Side-chain changes in a minibinder against the repressor YtrA

A binding site that mixes aromatic and aliphatic side chains with charged and polar ones poses a double problem: a partner has to cover the nonpolar surface without stranding polar groups away from water. The site considered here, formed by helices and loops of the HTH-type transcriptional repressor YtrA from Planctomycetaceae, was of this kind. All structures and binding effects described below were inferred by computation, and none was observed experimentally.

Target sequence: MFFQIESGSGVPIFEQICRQVKYAIAQGSFKPGDLLPSVRELAGTLAVNANTIARSYRELQREGIVISVRGTGMEITKEAKTICVKERKRLAQENLTSVLAEAQASELSESEVRTWMDREIRRLWK

Starting minibinder, 63 residues: MSLEEEIEEIKREIRRVAVDPAVAKFVIHVFRQIGRSRPYTPEDVEELREILRRVREEARRRQ

In silico complex, binder last:
Amino acid sequence: MFFQIESGSGVPIFEQICRQVKYAIAQGSFKPGDLLPSVRELAGTLAVNANTIARSYRELQREGIVISVRGTGMEITKEAKTICVKERKRLAQENLTSVLAEAQASELSESEVRTWMDREIRRLWK
Amino acid sequence: MSLEEEIEEIKREIRRVAVDPAVAKFVIHVFRQIGRSRPYTPEDVEELREILRRVREEARRRQ
């Protein structure tokens, strides 16, 4: 499924859309003053109910990441990148902690975990 | 052609044909994150081809 990039934990689609917008902002793909894709076009492109996209955009607005500009659309705020970078770093740290705790609880060896993590770090930080 | 090469080719076409550049930016970002977290699968390619199909359909509607 397009929106199950993370584990298939049952995260609602509107929340997955919010996460992807935030990731794009944190990485600089969307900048202050840019418009998010229109609700209609993104809904059609992703084959998702338009109300789901609209809900995602309202949540982003509530968090200060976008503002509604009448007749124009949803615009990225000046504060958006700072907010999104901080949240992304916090969530990534929490996810790493959780995965390592599960590995220990599942009795995976420390050496096996270290070996696998070193390989993945080398793959990602090239 | 590898799955990675197929994904890049489809991304390029989406960028070229999308009526709303923000739609293309969003989709390309999502698939970049997938490729950073894990190797692409044939299902990822199928999903991106379907997205391209819908983007092309919207472009035709705007003519």

In the starting model, the binder's second helix lay across the site. Its F26 sat among target F3, Q20, V21, F30 and L42, and its K25 formed a salt bridge with target D34. From the third helix, binder R54 hydrogen-bonded to the backbone of target T45. Each round mutated the binder and compared the result with the baseline, the best design up to that point. A variant's mutations were carried forward only if it became the baseline.

In round 1, K25→Y/I34→V/R36→F made the modelled interaction much weaker, and no reliable pose emerged. Binder K25 had rested on target F30 while pairing with target D34, a charge pairing that tyrosine cannot supply. Binder I34 had no steady contact, and binder R36 lay near the like-charged target R88. Losing the salt bridge was a plausible cause, although it was not tested alone.

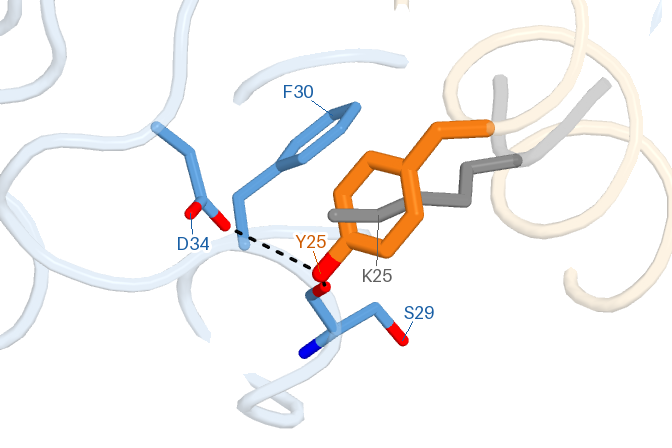
K25→Y near target S29, F30 and D34, with the old side chain in gray, the new one in orange and target residues in blue. The close-ups each come from a single predicted structure, whose polar contacts are dashed; some don't hold up in repeat predictions, and the text doesn't count them.

Round 2 introduced R36→Q/R54→E, and the modelled interaction weakened sharply. The binder could not be placed with confidence. Removing the charge at binder position 36 should have eased any repulsion from target R88, which made position 54 the likelier problem. Arginine there had packed against target T45 and bonded to its backbone, whereas glutamate cannot donate a hydrogen bond to a carbonyl.

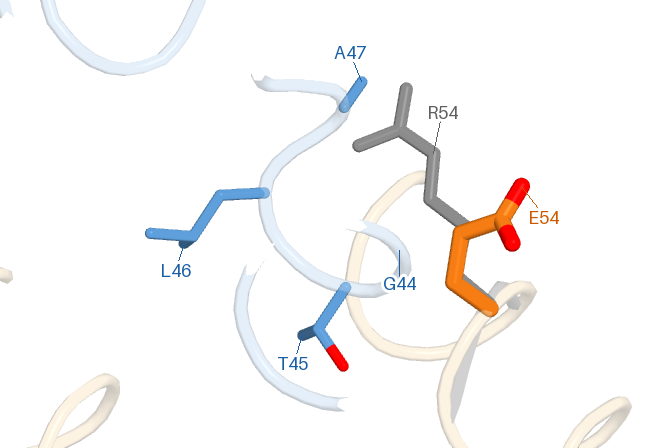
R54→E beside target G44, T45, L46 and A47.

F26→L/R54→L, in round 3, gave a far weaker modelled interaction and no dependable pose. Leucine kept binder position 26 hydrophobic but offered less surface than the ring to the cluster around target V21, F30 and L42. At binder position 54, it removed the hydrogen-bonding group. Either loss could have accounted for the result.

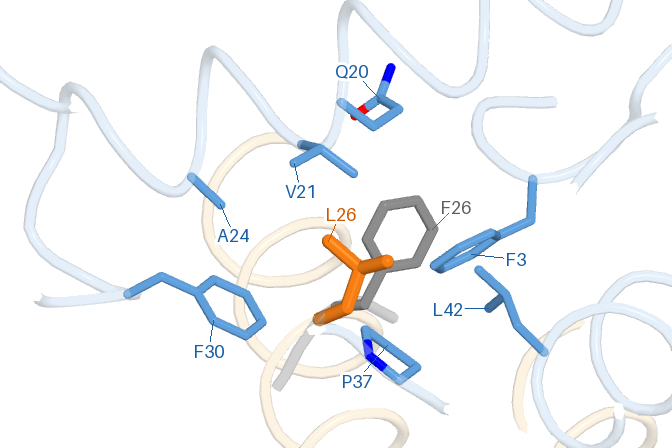
F26→L among target F3, Q20, V21, F30, P37 and L42.

With H29→V/F31→Y in round 4, the modelled interaction became stronger, and this variant became the baseline. Binder H29 had packed on target Y23 and A24 and bonded to the A24 backbone. Valine gave up that bond and settled against target A24, S29 and F30, perhaps a better nonpolar fit. Binder Y31 touched target F2, as phenylalanine had. Nearby, binder Q33 gained hydrogen bonds to target Q20 and the A24 backbone, although binder D20 lost its bond to target S38.

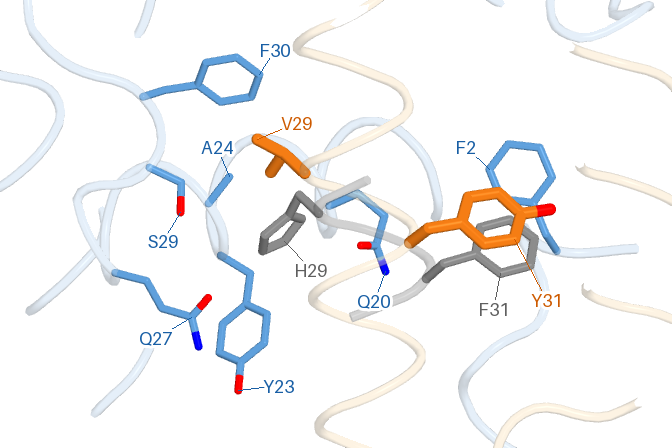
H29→V and F31→Y with target F2, Y23, A24, S29 and F30.

Round 5 tested V23→L/R61→H, which weakened the modelled interaction. Binder V23 had packed on target P37 and T45, and the longer leucine also reached target E41 and L42. Binder position 61 made no steady contact in either form. Binder V30 lost touch with target F2, but with packing gained elsewhere, the contacts did not readily explain the decline.

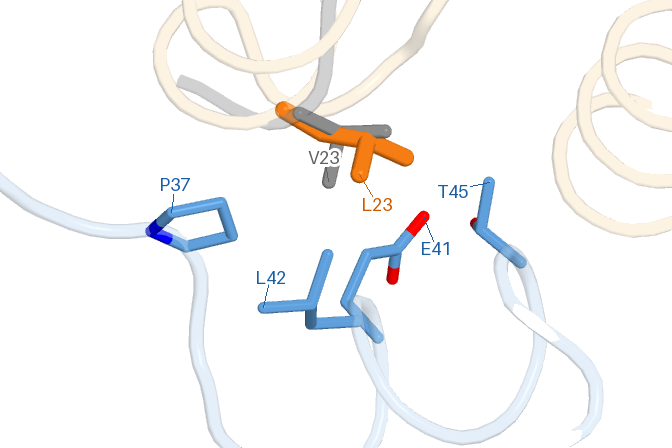
V23→L against target P37, E41, L42 and T45.

After V27→A/E47→L in round 6, the modelled interaction was much weaker, and the pose was uncertain. Binder E47 had hydrogen-bonded to the backbone of target M1 and F2, which a leucine side chain cannot do. Binder V27 had only grazed target T45, though trimming it to alanine may have loosened the packing around it.

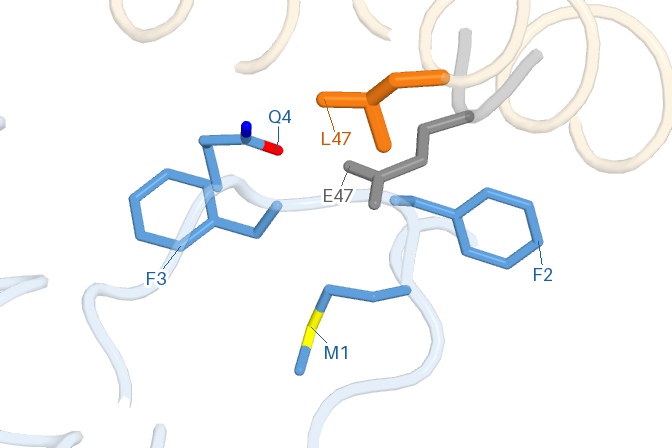
E47→L near target M1, F2, F3 and Q4.

Round 7 brought K25→Q/I34→R and a weaker modelled interaction. Binder Q25 still lay on target F30, but a neutral hydrogen bond to target D34 replaced the salt bridge, probably a poorer match for the carboxylate. Binder R34 merely brushed target F2 and I5. Hydrogen bonds from binder R36 to target Q27 and from binder E47 to target M1 also disappeared.

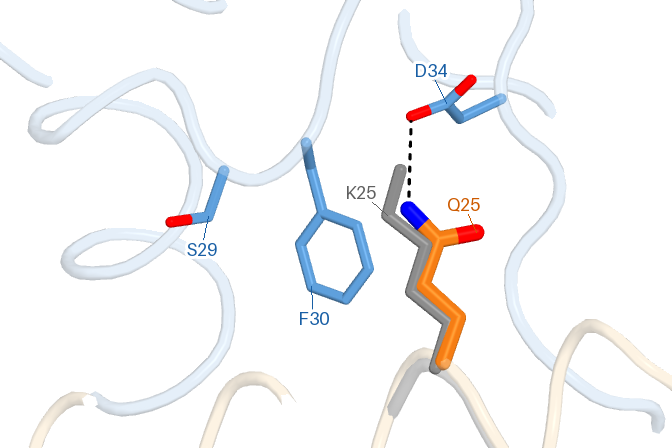
K25→Q beside target S29, F30 and D34.

In round 8, E47→D/I51→W/R54→Q weakened the modelled interaction greatly. The original residues had held the binder's third helix against target M1, F2, T45 and A47. The variant adopted a different pose, with binder D47 paired with target K31, and binder W51 and Q54 against target Y23 and Q27. The bulky tryptophan and shortened polar side chains may no longer have fitted the original site.

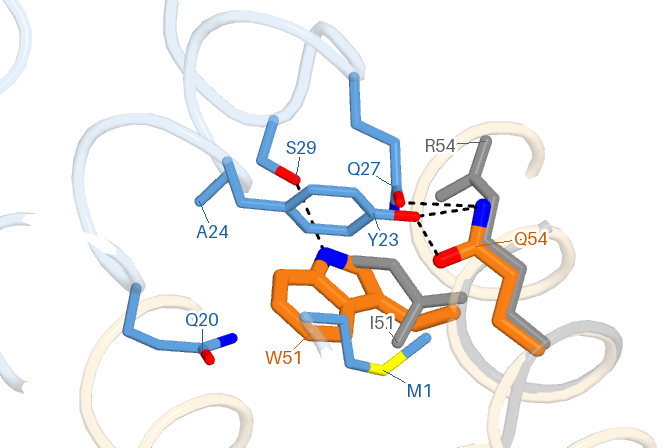
I51→W and R54→Q with target Y23, A24, Q27 and S29, the old binder laid onto the new pose.

The modelled interaction was far weaker with V23→R/F26→W in round 9. No credible pose was found. Binder V23 had packed on target P37 and T45, and binder F26 on target F3, V21, P37 and L42. Putting a long, charged side chain and a larger ring into this mostly nonpolar patch probably overfilled it.

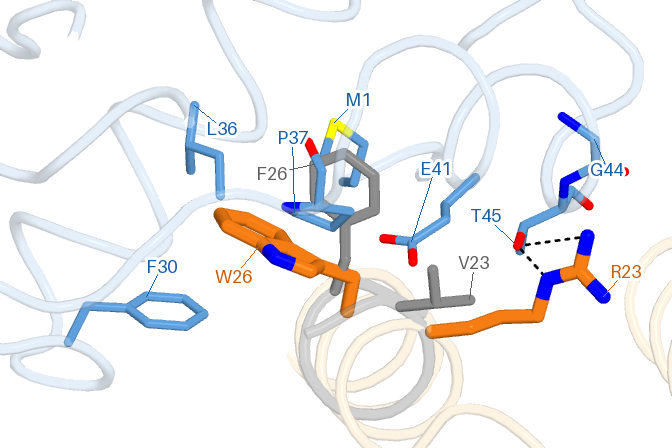
F26→W and V23→R near target F30, L36, P37, E41 and T45.

Round 10 combined K25→Y/R38→Y, and the modelled interaction again became much weaker, leaving the binder without a settled position. Binder R38, in a loop, had made no steady contact with the target. Suspicion therefore fell on the change shared with round 1, which removed the positive charge facing target D34.

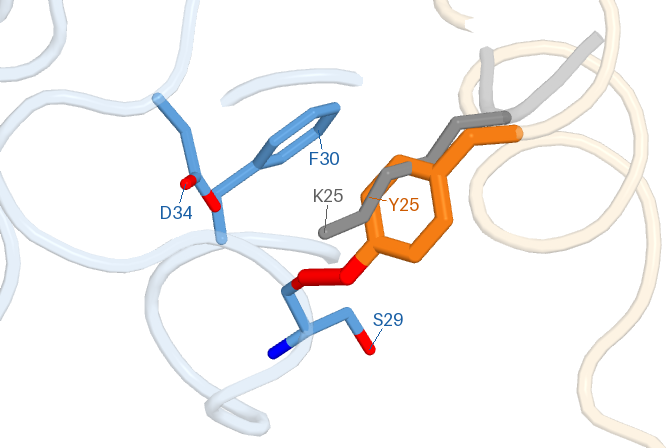
K25→Y alongside target S29, F30 and D34.

For D20→L/K25→A in round 11, the result was a much weaker modelled interaction with no trustworthy pose. Binder D20 had sat in a loop, in light contact with target P37, S38 and E41, and leucine made this position nonpolar. Alanine at binder position 25 lacked both the charge to pair with target D34 and the length to cover target F30 as lysine had.

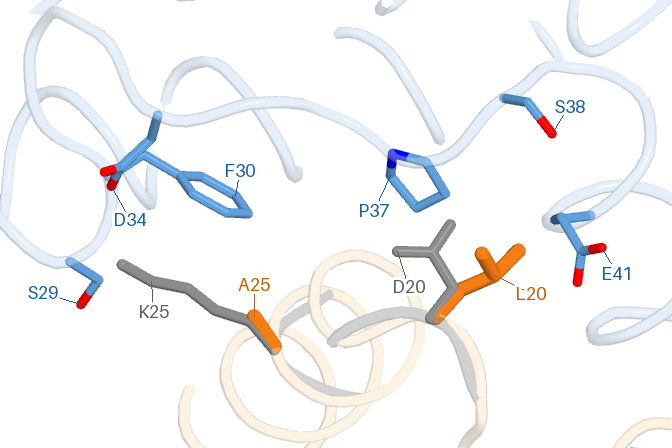
K25→A and D20→L near target F30, D34, P37, S38 and E41, the variant laid onto the earlier design's pose.

Y31→F/E47→L, in round 12, strengthened the modelled interaction and supplied a new baseline. The contacts did not explain why. Restored binder F31 had no steady partner, whereas tyrosine had packed on target F2, and binder L47 traded glutamate's backbone hydrogen bonds for a light touch on target M1, F2 and Q4. Leucine was evidently acceptable here, which pointed to V27→A or the pairing with binder Y31 as the difficulty in round 6.

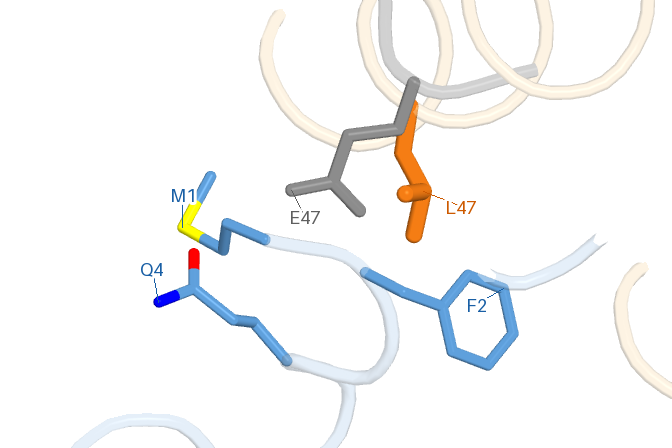
E47→L beside target M1, F2 and Q4.

In round 13, V30→N/L47→E/E58→Y left the modelled interaction weaker. The pose shifted. Binder N30 kept valine's contact with target Q20 but not with target F3, which now met binder E47. Binder Y58 packed on target R40 and E41, where glutamate had faced the like charge of E41. Binder V19 and D20 gained hydrogen bonds to target E41 and S38, respectively, while binder V29 lost target F30. These mixed changes identified no single cause.

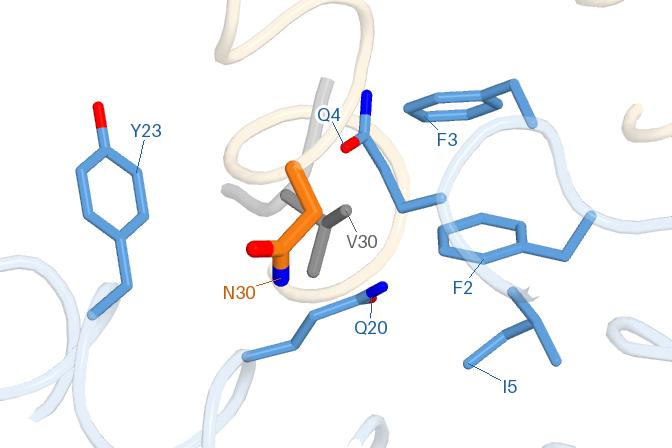
V30→N near target F2, F3, Q20 and Y23.

Round 14 paired V29→F/E58→Y, and the modelled interaction weakened substantially. Binder V29 had touched target A24, S29 and F30, whereas the larger ring lay on target Y23, A24 and Q27 in a shifted pose. Binder Y58 packed on target E41, but binder Q33 lost its hydrogen bonds to target Q20. The new aromatic packing apparently did not make up for the disturbance.

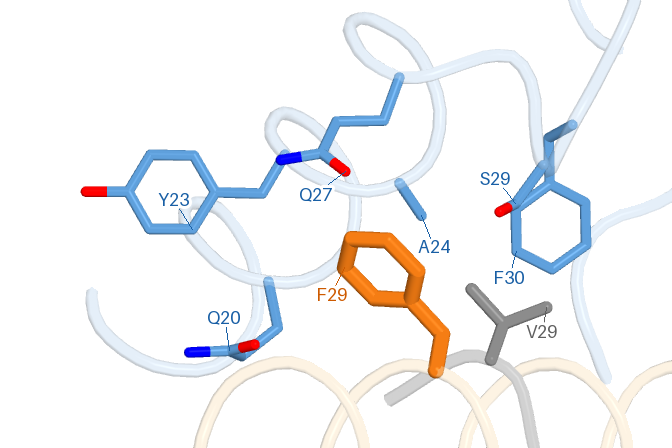
V29→F with target Y23, A24, Q27, S29 and F30.

A weaker modelled interaction followed R32→S/I51→M in round 15. Binder R32 had skimmed target S29, and serine made no steady contact. Binder I51 had lightly touched target T45 and L46, while the more flexible methionine packed on target F3. Binder Q33 lost its bond to the backbone of target A24, which may have contributed.

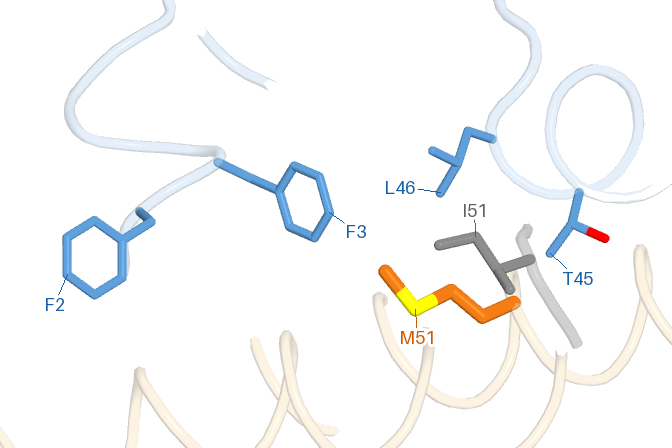
I51→M near target F2, F3, T45 and L46.

With V29→F/V30→N/E58→Y in round 16, the modelled interaction grew stronger, and the variant became the baseline. The pose shifted, placing binder F29 on target Y23, A24, Q27 and S29, and binder N30 on target F2, F3 and Q20. Binder Y58 covered target R40 and E41, and binder V19 and D20 gained hydrogen bonds to target E41 and S38, respectively. Only V30→N separated this variant from round 14, so asparagine made the difference in this background, possibly by letting the helix seat with the larger ring beside it. Round 13 had shown that it was not sufficient in every combination.

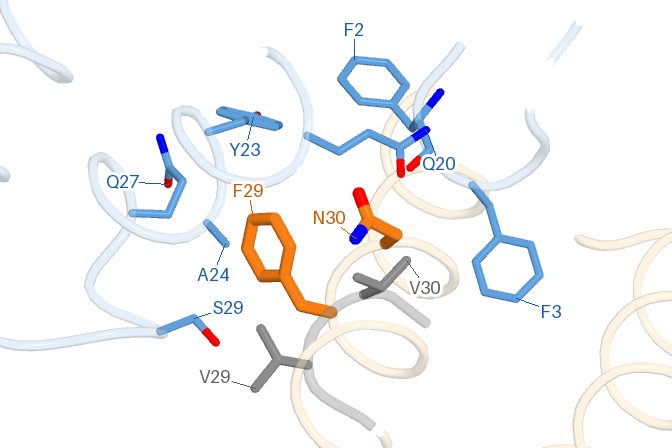
V29→F and V30→N with target F2, F3, Q20, Y23, A24, Q27 and S29.

The round 16 design was the best overall, with a confidently predicted interface and a far stronger modelled interaction than at the start. Its net mutations were H29→F/V30→N/E47→L/E58→Y.

Final sequence: MSLEEEIEEIKREIRRVAVDPAVAKFVIFNFRQIGRSRPYTPEDVELLREILRRVREYARRRQ

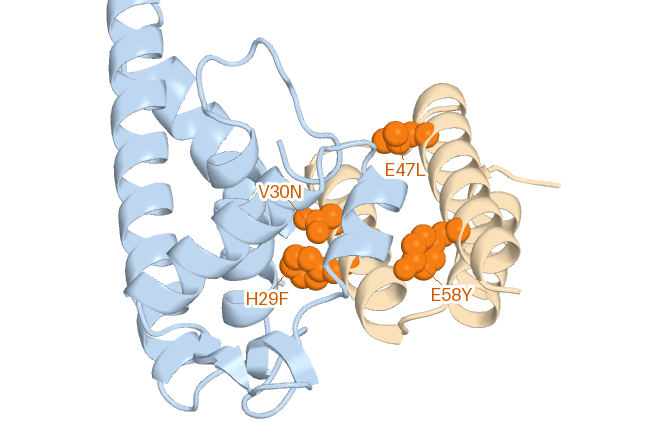
The final complex, with the target in pale blue, the binder in pale orange and side chains that differ from the start as orange spheres.

Taken together, the predictions favored a nonpolar centre flanked by specific polar contacts, although most positions were changed only in combination. On the binder, they favored phenylalanine at 26 against target V21, F30, P37 and L42, compact valine at 23, and hydrophobic side chains at 27, 31, 34, 47 and 51 around target F3. At the edges, they favored binder K25 for target D34, binder R54 for the backbone of target T45, and binder D20 for target S38. Binder F29, N30 and Y58 were favored as a set, spanning target Y23, Q20 and the R40 and E41 pair. The changes to avoid, on these predictions, were removing the positive charge at binder position 25 or 54, resizing the ring at 26, enlarging 23 or 51, and adding the aromatics at 29 and 58 without asparagine at 30.